Target, the acyl carrier protein of an unclassified Chryseobacterium: MTKQEFLAELKENLEIESEFNFDTKLQELEEWDSMTAMVLIGYVSENFDTVLTSDDIESFNTVNDIIEKIGLDKFS

Starting binder, a nanobody (VHH) numbered sequentially along its chain: QVQLVESGGGLVQAGGSLRLSCAASGRTLSGYTMAWFRQAPGKEREFVAAVDPDGRTKYADSVKGRFTISRDNAKNTVFLQMNSLKPEDTAVYYCAAVLLRRGDTPREELEYWGQGTQVTVSS

In silico complex, binder last:
């Protein structure tokens, strides 16, 4: 999965209706809440075999931070 | 100390129903988003369903229309009603609680997981 495909998958799976790109400030999104956290934990576990915690999710400022936590080597 | 304890798992025939409960103790979790995850043998943990403090729900596509999540804040308990069960639903089911907020909440209070309850669906 490419980074661009990941961005699109995130927007869809997290049901983000706002403008959404790699530099979007996640903490400022109304959609960025505990529900989103649960979905993200499951999505990343299933698709990247990576365990995210609530602490990880709180630390993310942009989509690029998520990609770095997953590992750049996991993206094509 | 906060504990999440799942119950209601067991062996059931395909097409049957089970109701899982997750009782929380040590803290009132009414402000948390509560969720069920599951992990089948040889597979990664997957999201099943969640309910937030406002009662909004979200379901994995594989369980929509068959599973219903609900919560009873007075009992500090979350439920998963599982209908029309399939062998593919066989897994250990975990209850989780997540609080995603900025501010003073200690990291160790943001996330809790139960120990899991086995659900086995026979054909």
């Amino acid at each position: 999965m490419t980074k661009q495909e990941f961005l699109a998958e995130l927007k869809e799976n997290l049901e983000i209706e706002s403008e959404f790109n790699f530099d979007t400030k996640l903490q400022e999104l109304e959609e960025w809440d505990s529900m989103t956290a649960m979905v993200l934990i499951g999505y990343v576990s299933e698709n990247f075999d990576t365990v995210l915690t609530s602490d990880d999710i709180e630390s993310f400022n942009t989509v690029n931070d998520i990609i770095e936590k997953i590992g750049l080597d996991k993206f094509s | 100390q906060v504990q999440l304890v799942e119950s209601g798992g067991g062996l059931v025939q395909a097409g049957g129903s089970l109701r899982l409960s997750c009782a929380a103790s040590g803290r009132t979790l009414s402000g948390y988003t509560m969720a069920w995850f599951r992990q089948a043998p040889g597979k990664e943990r997957e999201f099943v369903a969640a309910v937030d403090p406002d009662g909004r729900t979200k379901y994995a596509d594989s369980v929509k229309g068959r599973f219903t999540i609900s919560r009873d804040n007075a009992k500090n308990t979350v439920f998963l009603q599982m209908n029309s069960l399939k062998p593919e639903d066989t897994a250990v089911y975990y209850c989780a609680a997540v609080l995603l907020r900025r501010g003073d909440t200690p990291r160790e209070e943001l996330e809790y997981w139960g120990q899991g309850t086995q659900v086995t669906v026979s054909s």

All structures and binding effects described here are computed predictions, not measurements.

## Variant 1

Is there any binding benefit from M to L at position 34, in CDR1?

Prediction: No benefit, no harm. Both side chains only graze target M38, so this hydrophobic swap changes little. The starting design remains the reference, against which each substitution is made and judged.

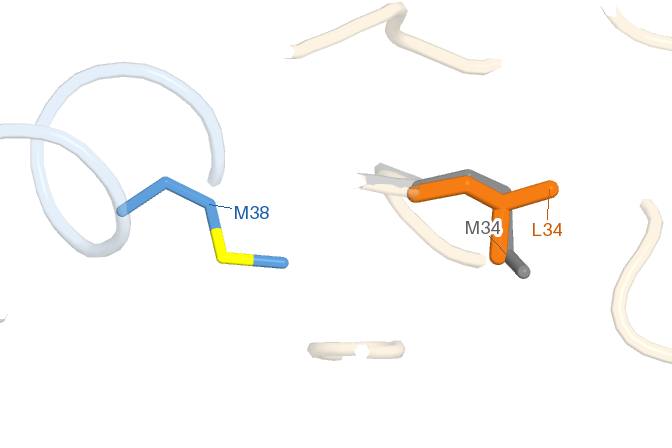
M to L at position 34 near target M38, with the old side chain gray, the new one orange and target residues blue. Here and below, any dashes link polar atoms that lie close in one sampled model; a bond that most other predictions lack is treated as absent in the text.

## Variant 2

What is the expected effect of T to M at position 33 (CDR1) with L to H at position 100 (CDR3)?

Prediction: Expected to diminish binding greatly. In the reference, T33 rests against target S34 and M38, while L100 lies against target W32, D33, S34, I57 and E58. The variant cannot be placed reliably on the target, so neither substitution can be singled out. Both are dropped.

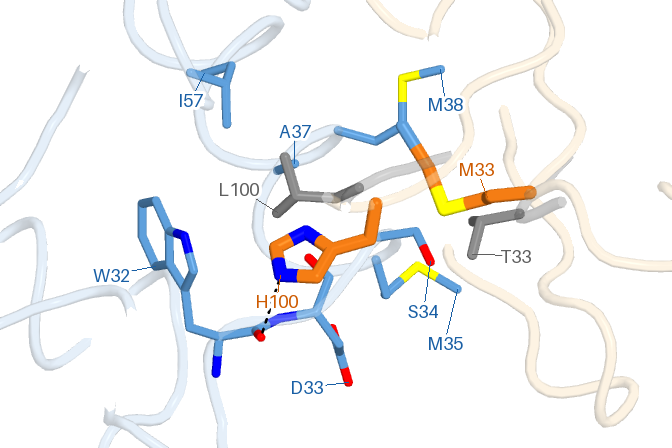
T to M at position 33 and L to H at position 100, with target W32, D33, S34, M38 and I57.

## Variant 3

Does L to K at position 110, in CDR3, tighten or loosen the complex?

Prediction: It tightens the modelled complex. Leucine hardly reaches target S54 and E58. Lysine contacts both and forms salt bridges with target D55 and E58, although binder R107 loses its own bridge to D55. A positive charge appears to suit this acidic patch. K110 enters the reference.

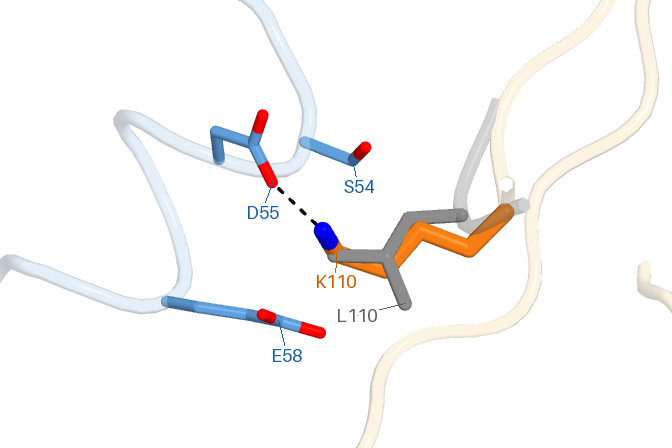
L to K at position 110, with target S54, D55 and E58.

## Variant 4

Is binding better after L to R at position 100, or not?

Prediction: Not better, but far worse. Arginine only brushes target D33 and S34, giving up leucine's broad contact and backbone hydrogen bond to S34. Binder R101 loses its hydrogen bond to target E58, and binder K110 its bridge to target D55. The long, charged side chain probably fits poorly and unsettles the loop. L100 stays.

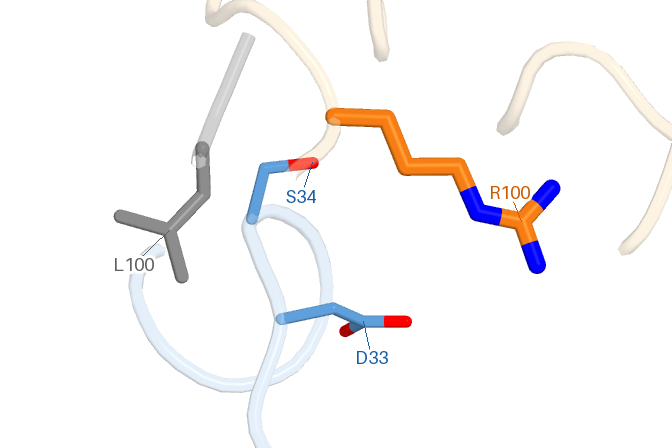
L to R at position 100, with target D33 and S34 and the old binder overlaid on the new pose.

## Variant 5

If we change L to E at position 99, in CDR3, do we lose affinity?

Prediction: No, modelled affinity is kept. Either residue makes only glancing contact with target S34 and E58, which may explain why a negative charge is tolerated. The reference is unchanged.

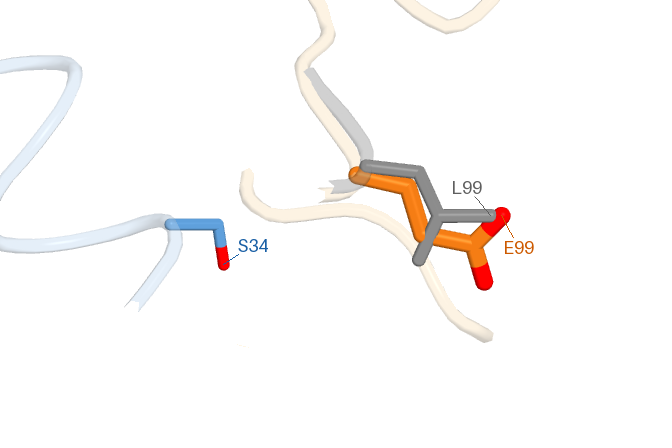
L to E at position 99, near target S34.

## Variant 6

Is T to M at position 57, in CDR2, beneficial, detrimental or neutral?

Prediction: Neutral. Despite its length, methionine skims target M35 just as threonine does. Binder E111 loses contact with target T53 at no apparent cost. Threonine is retained.

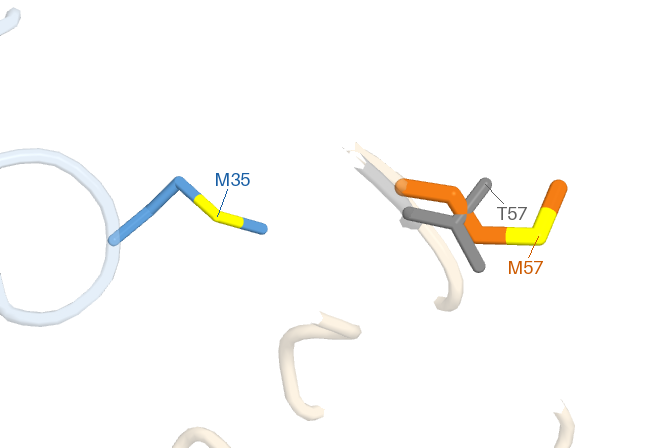
T to M at position 57, near target M35.

## Variant 7

Does binding benefit from V to K at position 98, in CDR3?

Prediction: No, it is a liability. Valine sits against target M38. Lysine also reaches target A37 and hydrogen-bonds to target S54, but it brings an unpaired charge into largely nonpolar surroundings, a likely cost. Binder K110 also loses its bridge to target D55. The substitution is discarded.

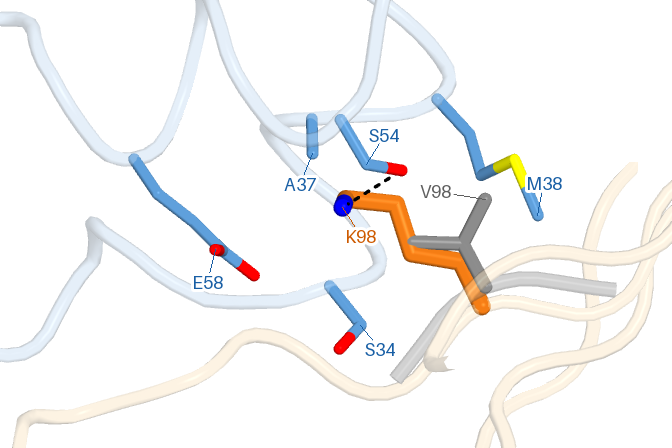
V to K at position 98, with target A37, M38 and S54.

## Variant 8

What effect on binding is expected from K to T at position 58, in CDR2?

Prediction: Expected to diminish binding sharply. Lysine forms a salt bridge with target E15 and lies along target M35 and V39. Threonine, short and uncharged, keeps only the M35 contact, suggesting that this site needs reach and positive charge. K58 stays.

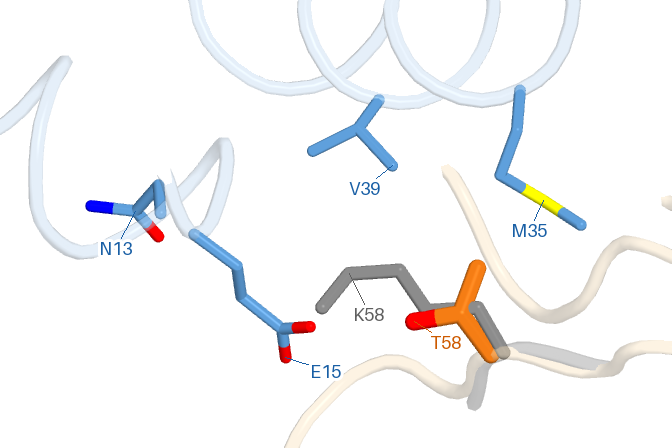
K to T at position 58, with target E15, M35 and V39.

## Variant 9

Does L to A at position 100 tighten or loosen the complex?

Prediction: Neither; the modelled complex is about as stable. Alanine gives up leucine's contacts except for a light touch on target S34. Binder R101 loses its hydrogen bond to target E58, while binder T33 gains one to target S34. The contacts do not explain this tolerance, but it suggests that arginine's penalty comes from what it introduces, more than from losing leucine. The reference keeps L100.

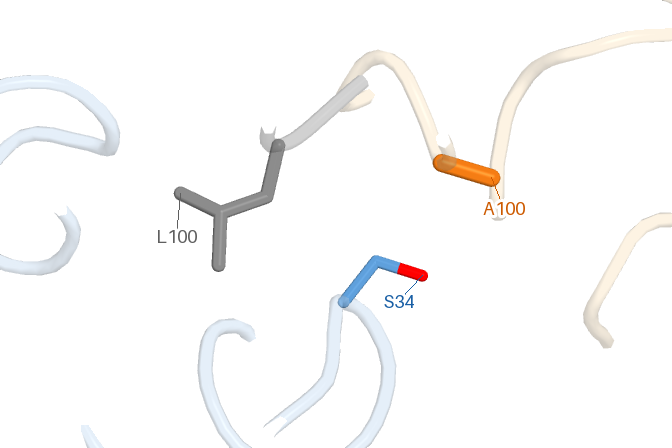
L to A at position 100, with target S34 and the old binder overlaid on the new pose.

## Variant 10

Is binding better after K to Y at position 110?

Prediction: No, it is worse. Tyrosine still touches target S54 and hydrogen-bonds to target D55, but the salt bridges to target D55 and E58 disappear. A neutral hydrogen bond seems a poor replacement for charge pairing here. K110 stays.

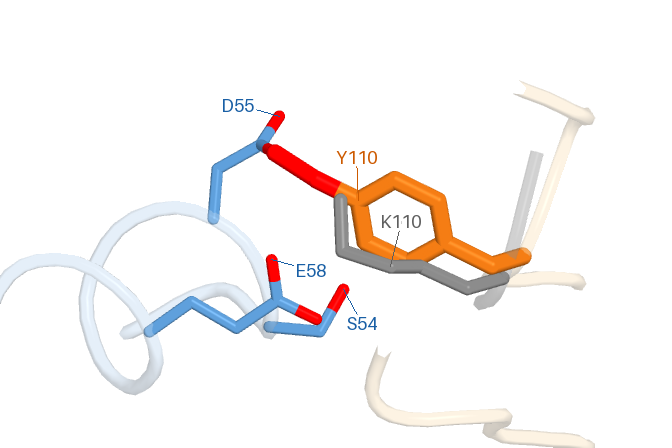
K to Y at position 110, with target S54, D55 and E58.

## Variant 11

If we combine A to Q at position 97 with K to Y at position 110, both in CDR3, do we lose affinity?

Prediction: Yes, modelled affinity falls. Glutamine, like alanine, only grazes target M38. Y110 now has no persistent contact with the target, and binder E111 loses its hydrogen bond to the side chain of target S54. Tyrosine alone already carries a penalty, and glutamine does not rescue it. Neither is kept.

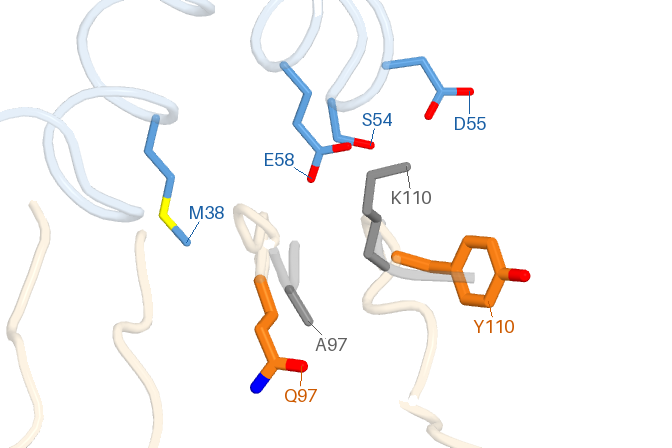
A to Q at position 97 and K to Y at position 110, with target M38, S54, D55 and E58.

## Variant 12

Which label fits K to R at position 58 with P to S at position 106 (CDR3): beneficial, detrimental or neutral?

Prediction: Beneficial. Arginine keeps the bridge to target E15 and the contact with target M35. It leaves target V39, but its guanidinium group offers more hydrogen-bond donors than lysine, and a bond appears to the backbone of target N13. Position 106 makes no lasting target contact as either residue, though removing proline could alter the loop. The credit cannot be divided, and both enter the reference.

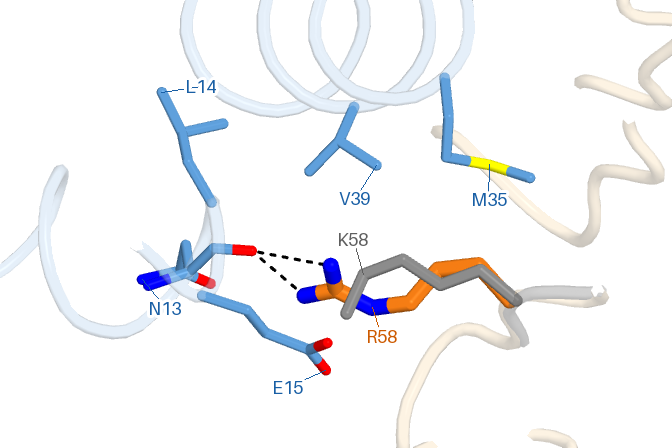
K to R at position 58, with target N13, E15, M35 and V39.

## Variant 13

Is there any binding benefit from V to L at position 98?

Prediction: Yes, a modelled benefit. Leucine extends valine's contact with target M38 to target S34, A37 and S54. It covers much the same surface as lysine does, without the charge, which probably explains their opposite outcomes. Binder F47 loses a backbone hydrogen bond to target E46. L98 joins the reference.

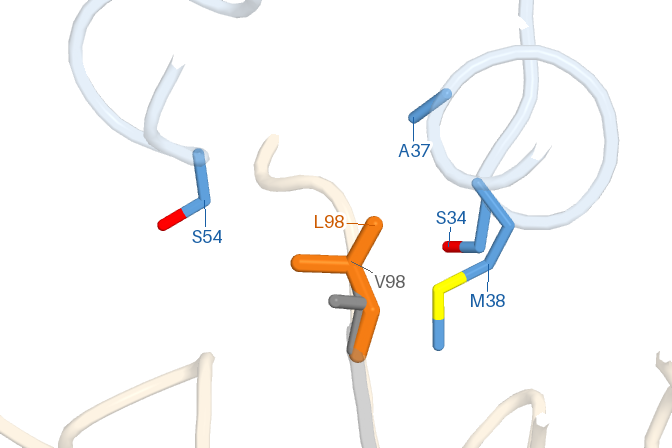
V to L at position 98, with target S34, A37, M38 and S54.

## Variant 14

How is A to N at position 96, in CDR3, expected to affect binding?

Prediction: Expected to diminish binding greatly. Alanine scarcely meets target M38, whereas asparagine presses against it, and binder T33 also gains contact there. Added bulk and a polar amide may both be unwelcome beside this hydrophobic side chain. A96 stays.

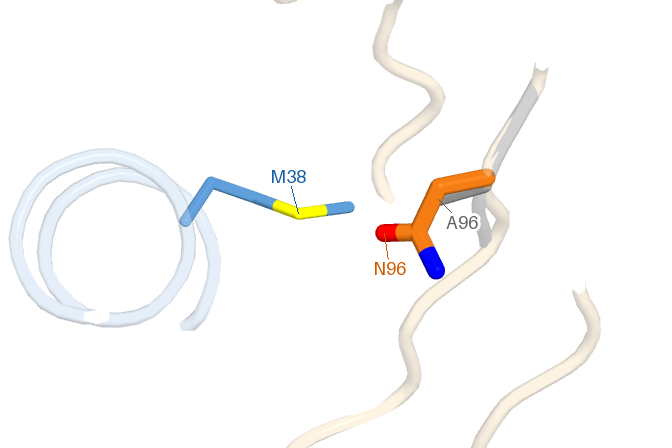
A to N at position 96, beside target M38.

## Variant 15

Does L to Y at position 98 with L to F at position 99 tighten or loosen the complex?

Prediction: It loosens the modelled complex considerably. Tyrosine meets the same target residues as leucine: S34, A37, M38 and S54. F99 only brushes target S34, and binder L100 loses contact with target I57. Adjacent aromatic rings may crowd the loop, but neither is tested alone. Both are dropped.

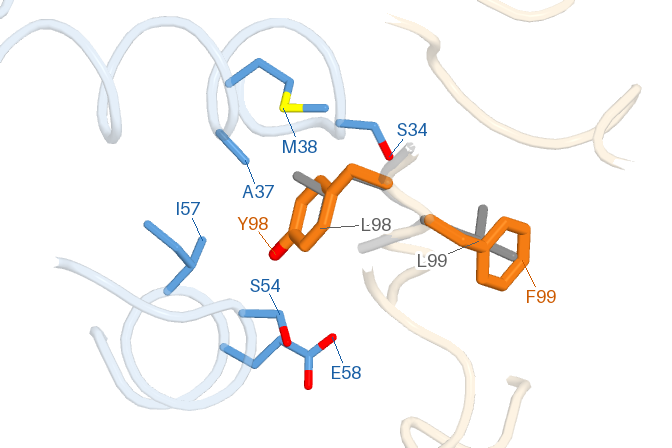
L to Y at position 98 and L to F at position 99, with target S34, A37, M38, S54 and I57.

## Variant 16

Is binding better after T to I at position 57?

Prediction: Not better; essentially unchanged. Isoleucine stays at the fringe of target M35, as threonine and methionine do, so extra hydrophobicity seems to find little to bury. The reference keeps T57.

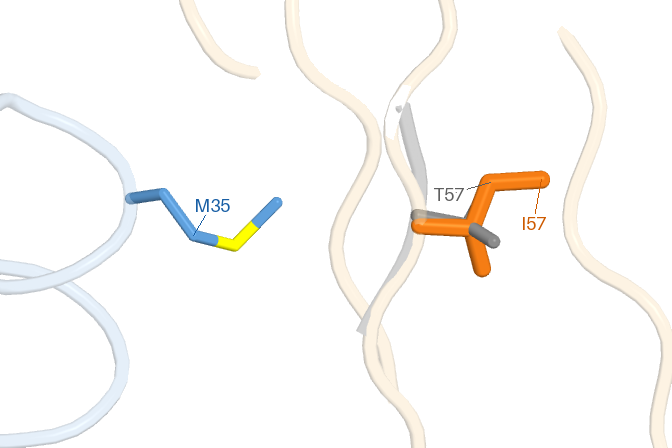
T to I at position 57, near target M35.

## Variant 17

If we change A to L at position 96, do we lose affinity?

Prediction: Yes, modelled affinity falls, though less than with asparagine. Leucine makes fuller contact with target M38 than alanine does, and binder T33 and A50 gain contact with it too. Since both larger residues fare worse, space is probably limited, with polarity an added cost. A96 stays.

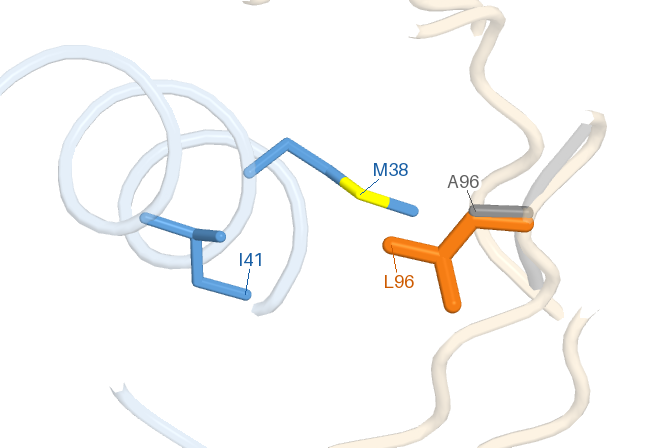
A to L at position 96, with target M38 and I41.

## The resulting design

The best design overall is variant 13, predicted to bind far better than the start. It carries K to R at position 58, V to L at position 98, P to S at position 106 and L to K at position 110.

Its sequence: QVQLVESGGGLVQAGGSLRLSCAASGRTLSGYTMAWFRQAPGKEREFVAAVDPDGRTRYADSVKGRFTISRDNAKNTVFLQMNSLKPEDTAVYYCAALLLRRGDTSREEKEYWGQGTQVTVSS

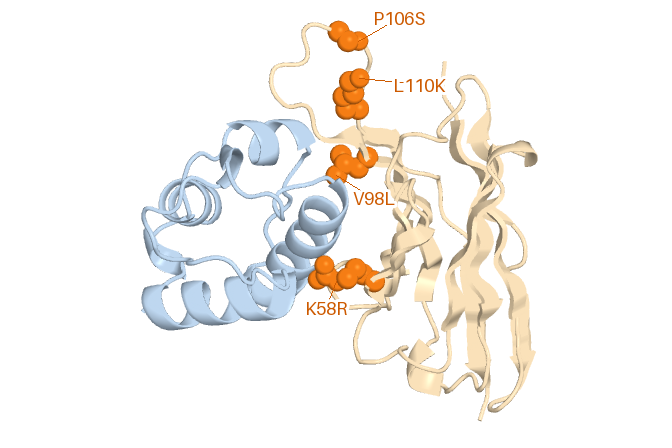
The final complex, with the target pale blue, the binder pale orange and side chains that differ from the start as orange spheres.

## What this target wants

The predictions favor a nonpolar cover over the target's helical M35, A37, M38, V39 and I41, supplied mainly by binder A35, F37, F47, A50 and L98. Position 98 does best with a medium-sized aliphatic side chain, and position 96 with a small one.

Around this core, they favor long, positive side chains facing acidic residues: arginine or lysine at binder position 58 for target E15, and lysine at 110 near target D55 and E58. K110's salt bridges are not evident in the final model, so its exact role is less certain. In that model, binder L100, R101 and E111 hydrogen-bond to target S34, E58 and S54 respectively, and binder R102 to the backbone of target Q27, L29 and W32.

Binder positions 34, 57 and 99 tolerate the single substitutions tried, and position 100 accepts leucine or alanine. The predictions disfavor positive charge at 98 or 100, added bulk at 96, and loss of charge at 58 or 110. They also disfavor methionine at 33 paired with histidine at 100, and aromatics at 98 and 99 together.